# Refining a nanobody against a lipoic acid-binding regulatory protein

The target was a lipoic acid-binding regulatory protein from Aeromonadales, or possibly one domain of it. Its binding site combined a hydrophobic helix face, an adjoining strand and both ends of the chain.

Target sequence: MFMTDSYNKLEKLMEFPCVVGFRVIVDASIVNSLVEVEKAINEVEAGIMQKITDEPRKSSKGNYVSYTIPVKVNKADNLKLLYEKISALPCVKHVI

Starting nanobody: QVQLVESGGGLVQAGGSLRLSCAASGRGYRPTIMGWFRQAPGKEREFVAVVVTKSGTTDYAHSVKGRFTISRDNAKNTVYLQMNSLKPEDTAVYYCAVVARDLRGIPHFYWGQGTQVTVSS

Predicted structure:
Amino acid sequence: MFMTDSYNKLEKLMEFPCVVGFRVIVDASIVNSLVEVEKAINEVEAGIMQKITDEPRKSSKGNYVSYTIPVKVNKADNLKLLYEKISALPCVKHVI
Amino acid sequence: QVQLVESGGGLVQAGGSLRLSCAASGRGYRPTIMGWFRQAPGKEREFVAVVVTKSGTTDYAHSVKGRFTISRDNAKNTVYLQMNSLKPEDTAVYYCAVVARDLRGIPHFYWGQGTQVTVSS
């Protein structure tokens, strides 16, 4: 999770709209994790999640799977809200 | 999409040095801003350093000025972080951050997976 100062620095570096590749790490044992992540993304703004084109990456022990999820972020407030909503999901270990 | 490969992390004694690298690749993407953030256990992610690729303009977190230097190799789309005079409080996972524009000029933002830096006393 970003601190207020780090968020402000990141926001100043970005131009919106911007496609952000969220790196979402989920528990490999939980089924339908991507469905839950997509639902959380759509709660911020419908239709902003783009097609995932990168292969998922498994952790060395196979306990976690990492996805890079492209999301069209139309304004800075949505970036913060996306991190909050995705990271709050029970299936999500970490969002980078 | 843009792929980021970070390297150069590791264990080092206080006062030592490390050099981090982050290579950005992706056909049809042009990096415009490259930088580093870090996150220590139990703390929020914080800004470390950034470079604007075209102008070469840099900026640093106050806590690292004079010790860390960001640089880039535009031919390889690679950014480096030279970390000197390392302190235990520099211990963190270091994340590469890249803004790259696609062929339509749309900005895309990406994080690397992170590389661990551990500074022992």
């Amino acid at each position: 999770m970003f601190m207020t100062d780090s968020y402000n620095k990141l926001e100043k570096l970005m131009e919106f709209p911007c496609v952000v590749g969220f790196r979402v790490i989920v528990d490999a044992s939980i089924v339908n994790s991507l469905v839950e992540v997509e639902k959380a993304i759509n709660e911020v703004e419908a239709g902003i999640m783009q097609k995932i084109t990168d292969e998922p990456r498994k952790s060395s022990k196979g306990n976690y799977v990492s996805y890079t999820i492209p999301v069209k972020v139309n304004k800075a407030d949505n970036l913060k809200l996306l991190y909050e909503k995705i990271s709050a999901l029970p299936c999500v270990k970490h969002v980078i | 999409q843009v792929q980021l490969v970070e390297s150069g992390g590791g264990l080092v004694q206080a006062g030592g040095s490390l050099r981090l690298s982050c290579a950005a690749s992706g056909r049809g993407y042009r990096p415009t801003i490259m930088g580093w953030f870090r996150q220590a256990p139990g703390k929020e992610r914080e800004f470390v350093a950034v470079v604007v690729t075209k102008s070469g303009t840099t900026d640093y977190a106050h806590s690292v000025k004079g010790r860390f230097t960001i640089s880039r190799d535009n031919a390889k789309n690679t950014v480096y972080l030279q970390m000197n005079s390392l302190k235990p409080e520099d211990t963190a996972v270091y994340y590469c951050a890249v803004v790259a524009r696609d062929l339509r000029g749309i900005p895309h933002f990406y994080w690397g997976q992170g590389t661990q830096v551990t500074v022992s006393s």

Residues are numbered sequentially along each chain, not by an antibody convention. At the start, the binder's CDR3 loop formed backbone hydrogen bonds with target Val19 and Gly21, while its CDR1 and CDR2 met the helix at target Lys9 and Leu13. Binder framework residues, including Arg45 and Trp111, touched target Phe2 and Ile96.

All structures and binding outcomes here were computed from predictions of the interface, not measured. Each round tested one swap on the incumbent, the best design up to that point.

## Round 1: H108F

Under H108F, in CDR3, predicted affinity for the target went down. Histidine had rested against target Val19, and phenylalanine did the same. The more hydrophobic ring found no new partner, and the contacts did not explain the decline. The starting design remained the incumbent.

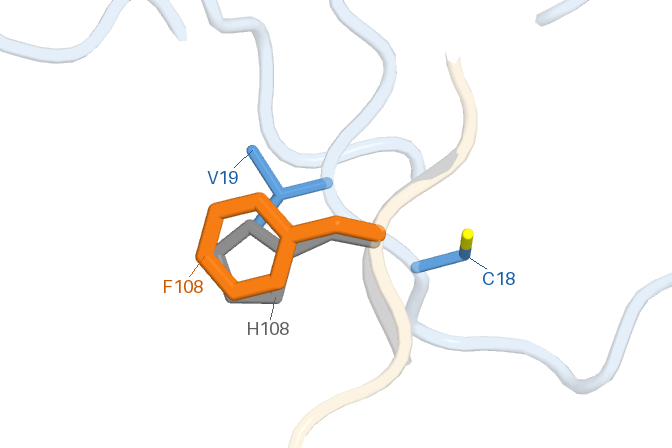
H108F beside target Cys18 and Val19, with the old side chain in gray, the new one in orange and target residues in blue. The close-ups each come from a single predicted structure, whose polar contacts are dashed; the text counts only contacts that most of the models share.

## Round 2: F109Y

The computed outcome for F109Y, in CDR3, was a loss against the incumbent. Binder Phe109 lay among target Leu10, Met14 and Val20. Tyrosine kept these neighbors, reached target Cys18 and hydrogen-bonded to the backbone of target Glu15. Elsewhere contacts came and went, with binder Val50 losing target Leu13. Accommodating a hydroxyl in this hydrophobic pocket may have cost more than the new bond returned, and the swap was dropped.

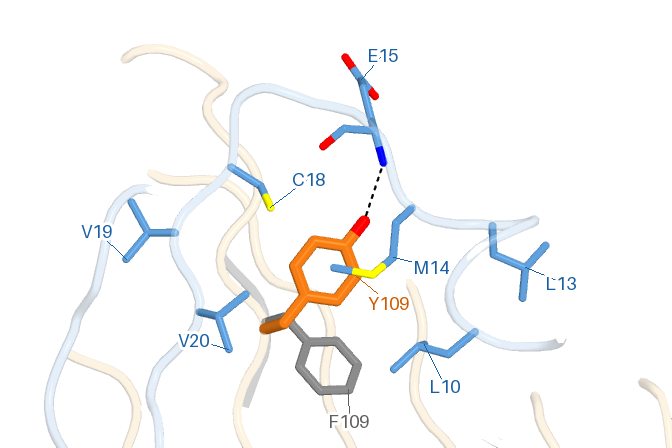
F109Y among target Leu10, Met14, Glu15, Cys18 and Val20.

## Round 3: V99I

Versus the incumbent, the V99I variant was predicted to be the stronger binder. Val99, in CDR3, had made no consistent contact with the target. Isoleucine, larger by one methylene group, reached target Leu13 and Met14, and binder Tyr110 also met target Thr68. The added carbon probably closed a gap over the hydrophobic end of the helix. V99I was carried forward.

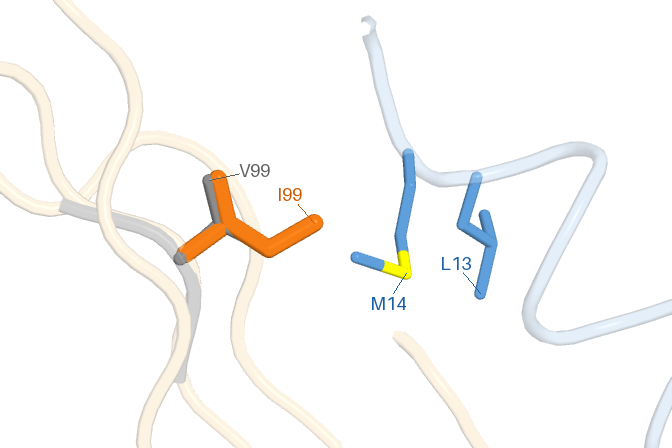
V99I beside target Leu13 and Met14.

## Round 4: I106Y

For the I106Y variant, modelled affinity held steady. Ile106, in CDR3, had only grazed target Val19, whereas tyrosine lay along target Pro17, Cys18 and Val19. The wider contact brought no evident benefit, suggesting that covering this patch was worth little. The incumbent kept Ile106.

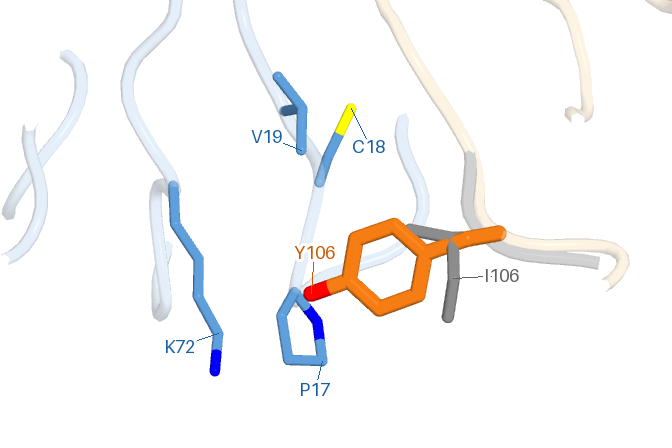
I106Y with target Pro17, Cys18, Val19 and Lys72.

## Round 5: P107T

Under P107T, in CDR3, predicted affinity stayed about level. Proline had touched target Cys18 and shared a backbone hydrogen bond with target Val19. Threonine, which has the backbone NH that proline lacks, added a backbone bond with target Gly21 and exchanged Cys18 for target Val20.

The pose shifted, adding contacts around the helix but breaking hydrogen bonds from binder Gln1 and Gln3 to target Thr53 and Asp54. These changes may have cancelled out, and Pro107 stayed.

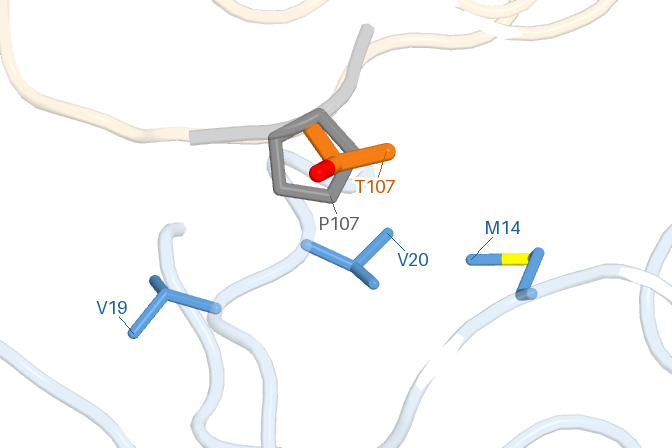
P107T near target Met14, Val19 and Val20, with the old binder superimposed on the new pose.

## Round 6: F109Q

Set against the incumbent, F109Q produced a large loss in predicted binding. Glutamine still touched target Leu10, Met14 and Val20 and preserved the backbone pairing, although several framework contacts with the target's N-terminus disappeared. The likely problem was a polar amide, taken out of water and placed among side chains that could not replace its hydrogen bonds. The swap was discarded.

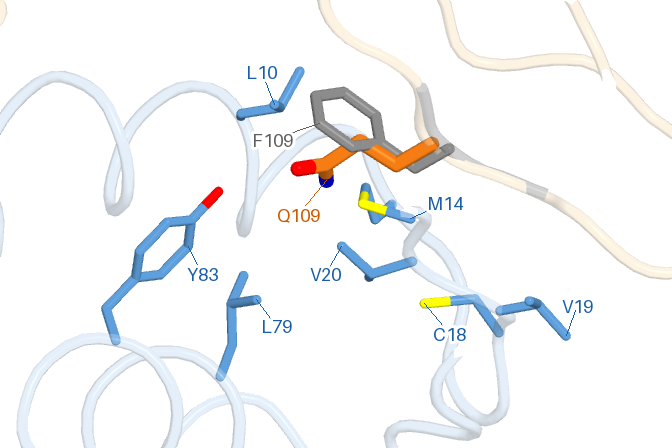
F109Q with target Leu10, Met14, Val20, Leu79 and Tyr83.

## Round 7: F109L

Compared with the incumbent, the F109L variant was expected to bind more strongly. Leucine retained the contacts with target Leu10, Met14 and Val20 and the backbone bonds to the strand. In the framework, binder Arg45 gained a hydrogen bond to the backbone of target Val95, and binder Tyr95 gained one to target His94. A smaller but still hydrophobic side chain may have let the proteins settle together better. F109L joined V99I in the incumbent.

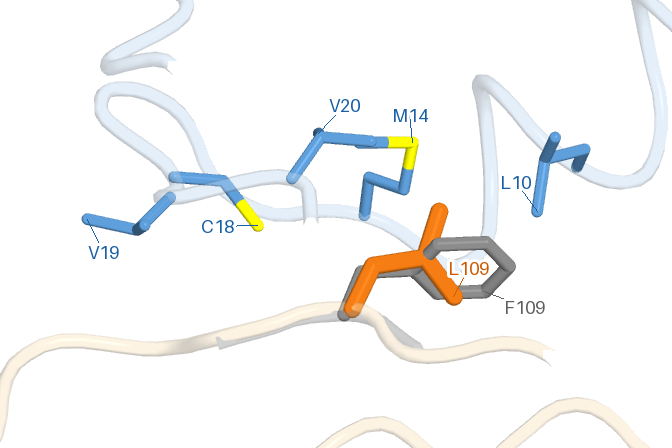
F109L among target Leu10, Met14 and Val20.

## Round 8: I33G

For the I33G variant, computed affinity declined sharply. Ile33, in CDR1, had leaned on target Leu13, and glycine made no lasting contact. Removing the side chain probably uncovered part of the hydrophobic helix face, and glycine may also have loosened the loop. Ile33 was retained.

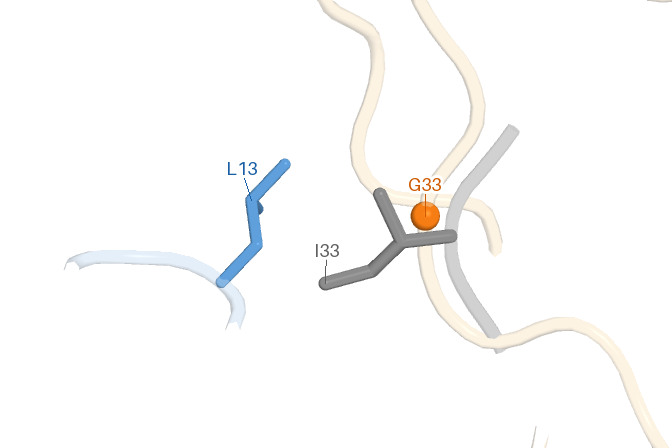
I33G opposite target Leu13.

## Round 9: P107T

Under P107T, now tested with binder Leu109 in place, predicted affinity went down. Threonine again paired with the backbone of target Val19 and Gly21, but proline's contacts with target Glu15 and Cys18 were lost and the binder adopted a different pose. That rearrangement perhaps disturbed the fit gained with leucine, which would explain why an earlier neutral swap now carried a cost. The incumbent was unchanged.

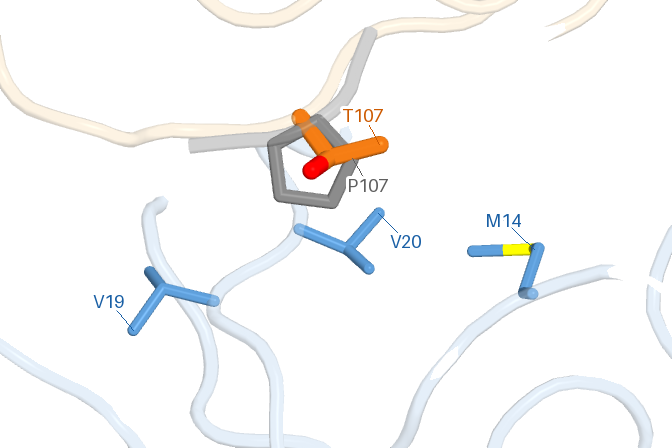
P107T beside target Met14, Val19 and Val20, with the old binder overlaid on the new pose.

## Round 10: H108W

The modelled outcome for H108W, relative to the incumbent, was a wash. Tryptophan, like histidine, lay against target Val19 alone. Neither larger ring tried here widened the interface, although the contacts did not show why phenylalanine had fared poorly while tryptophan was tolerated. The binder kept His108.

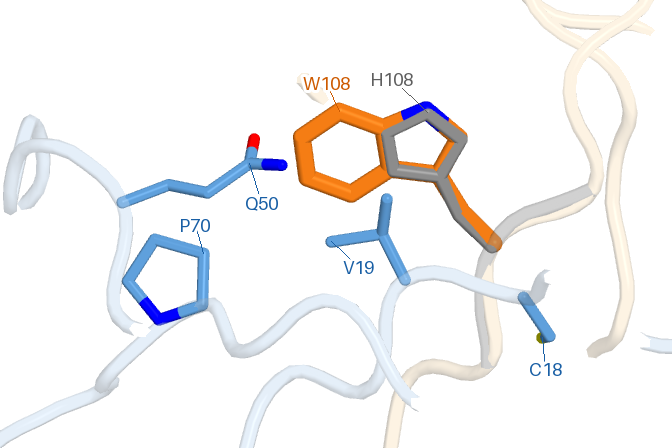
H108W with target Cys18, Val19, Gln50 and Pro70.

## Round 11: I99K

Versus the incumbent, the I99K variant was predicted to be a far weaker binder. Lysine replaced isoleucine's nonpolar contacts with target Leu13 and Met14 by a hydrogen bond to the Leu13 backbone. That bond was apparently poor compensation for losing hydrophobic cover and bringing a charge to this patch. Ile99 stayed.

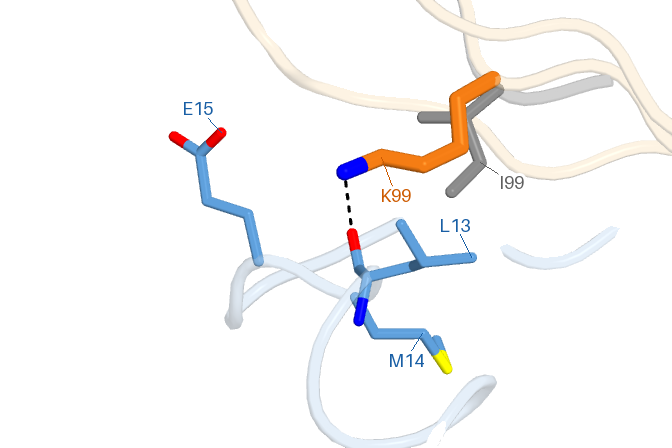
I99K near target Leu13, Met14 and Glu15.

## Round 12: I99Y

For the I99Y variant, predicted affinity fell steeply. Tyrosine kept target Met14, extended to target Cys18 and hydrogen-bonded to the backbone of target Glu15, but it lost target Leu13. The framework also traded some contacts with target Phe2 and Met3 for others with target Ser6. The ring was probably too long for the space that isoleucine filled, and the swap was rejected.

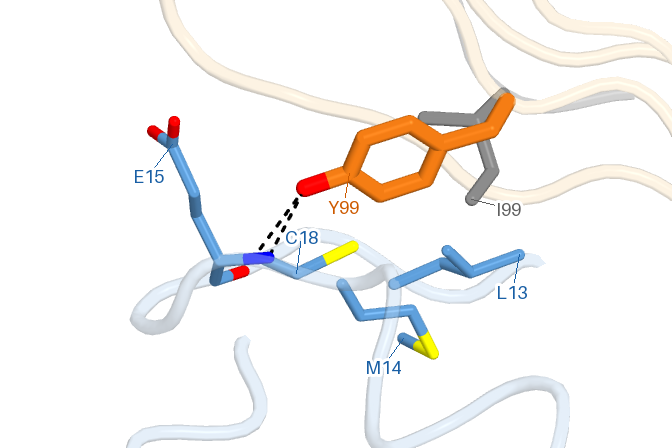
I99Y with target Leu13, Met14, Glu15 and Cys18.

## Round 13: P107N

Under P107N, computed affinity dropped. Asparagine added hydrogen bonds to the backbone of target Val19 and Gly21, but gave up proline's contacts with target Glu15 and Cys18, and the binder docked differently. As with threonine, extra bonding to the strand came with a changed pose and no advantage. Pro107 remained, its rigid ring perhaps helping to position the loop.

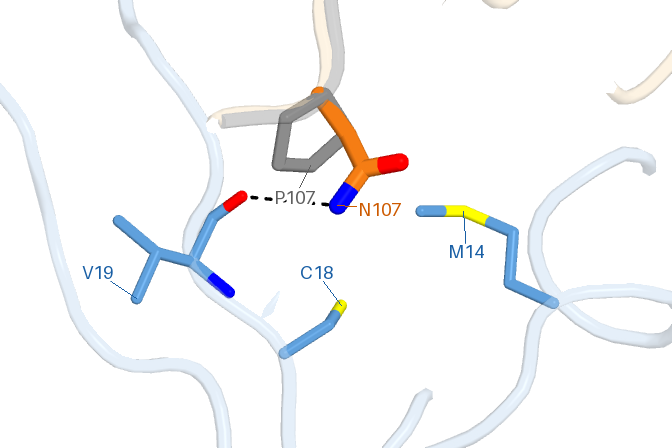
P107N near target Met14, Cys18 and Val19, with the old binder superimposed on the new pose.

## Round 14: L109W

With the incumbent as the reference, the predicted outcome for L109W was a heavy loss. Tryptophan touched the same target residues as leucine, Leu10, Met14 and Val20, and kept the backbone bonds, so the contacts alone offered no explanation. Crowding by the bulky indole was plausible, given that leucine had outperformed phenylalanine. The swap was not kept.

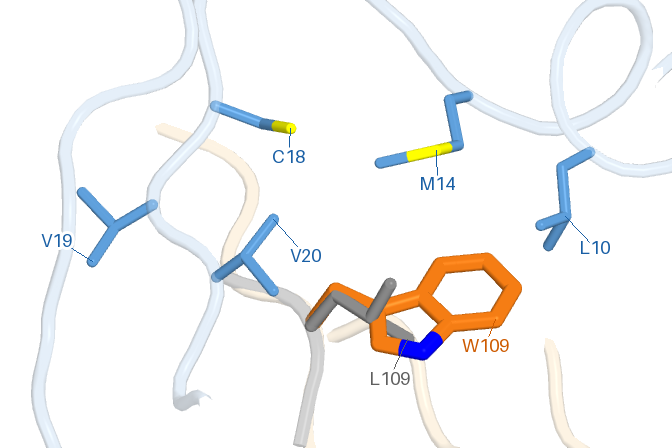
L109W among target Leu10, Met14 and Val20.

## Round 15: D59N

Beside the incumbent, the D59N variant was expected to be about an equally good binder. Asp59, in CDR2, had formed a salt bridge with target Lys9. Asparagine, similar in shape but neutral, stayed against that lysine and hydrogen-bonded to it. A polar partner therefore seemed sufficient without the charge. The incumbent retained Asp59.

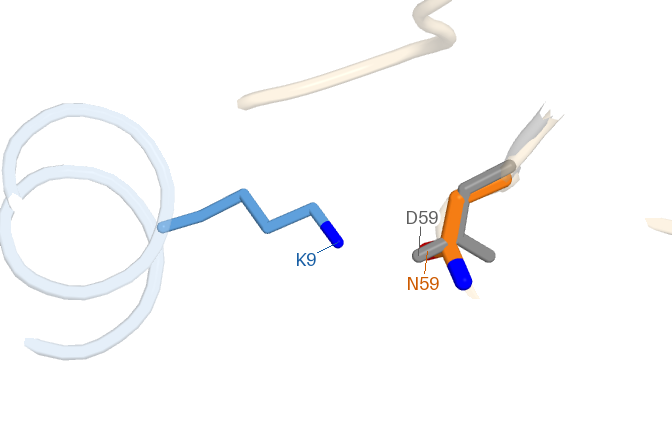
D59N opposite target Lys9.

## Round 16: L109T

For the L109T variant, modelled affinity declined greatly. Threonine preserved the backbone bonds to the strand but lost leucine's contacts with target Leu10, Met14 and Val20. Binder Arg45 also lost its backbone bonds with target Met1 and Met3. The short, polar side chain probably left the pocket unfilled, and leucine stayed.

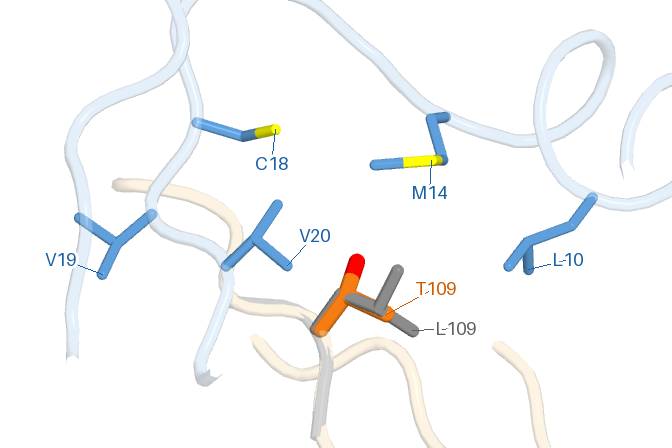
L109T with target Leu10, Met14, Val19 and Val20.

## Round 17: L109V

Under L109V, predicted affinity went far down. Valine kept target Met14 and Val20 and the backbone pairing, but no longer reached target Leu10, and some framework contacts with target Met1 and Phe2 were lost. Since valine resembles threonine without being polar, the result suggested that the pocket required reach as well as hydrophobicity. The swap was set aside.

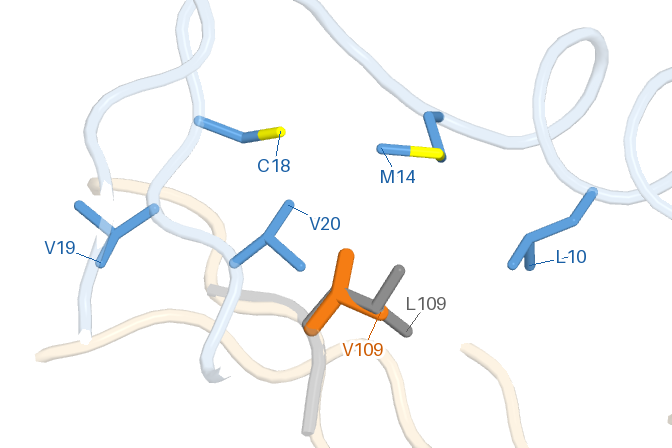
L109V with target Leu10, Met14 and Val20.

## The final design

The best design combined V99I+F109L and was predicted to bind far better than the starting nanobody, through an interface modelled with confidence.

Final sequence: QVQLVESGGGLVQAGGSLRLSCAASGRGYRPTIMGWFRQAPGKEREFVAVVVTKSGTTDYAHSVKGRFTISRDNAKNTVYLQMNSLKPEDTAVYYCAVIARDLRGIPHLYWGQGTQVTVSS

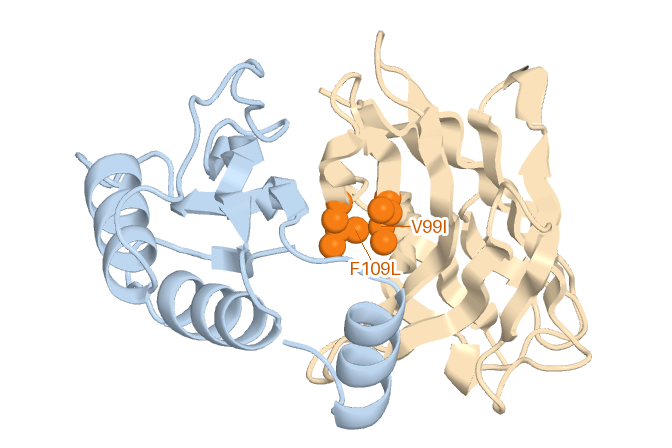
The final complex, with the target in pale blue, the binder in pale orange and the V99I+F109L side chains as orange spheres.

## What this target wants from a binder

The predictions favored closely fitted aliphatic side chains over the target's hydrophobic patch: leucine at binder position 109 against target Leu10, Met14 and Val20, isoleucine at 99 against target Leu13 and Met14, and isoleucine at 33 against target Leu13. Around this core, CDR3 paired with the backbone of target Val19 and Gly21, and neither replacement bettered proline at binder position 107. The framework held both target termini, although no swap tested those contacts directly.

The predictions disfavored polar, short or oversized side chains at binder position 109, a charge or a large ring at 99, and loss of the side chain at 33. Larger rings at binder positions 106 and 108 offered no gain, while position 59 accepted a neutral hydrogen-bonding partner for target Lys9. Across these models, a side chain's fit to the hydrophobic patch was a better guide than the hydrogen bonds it added.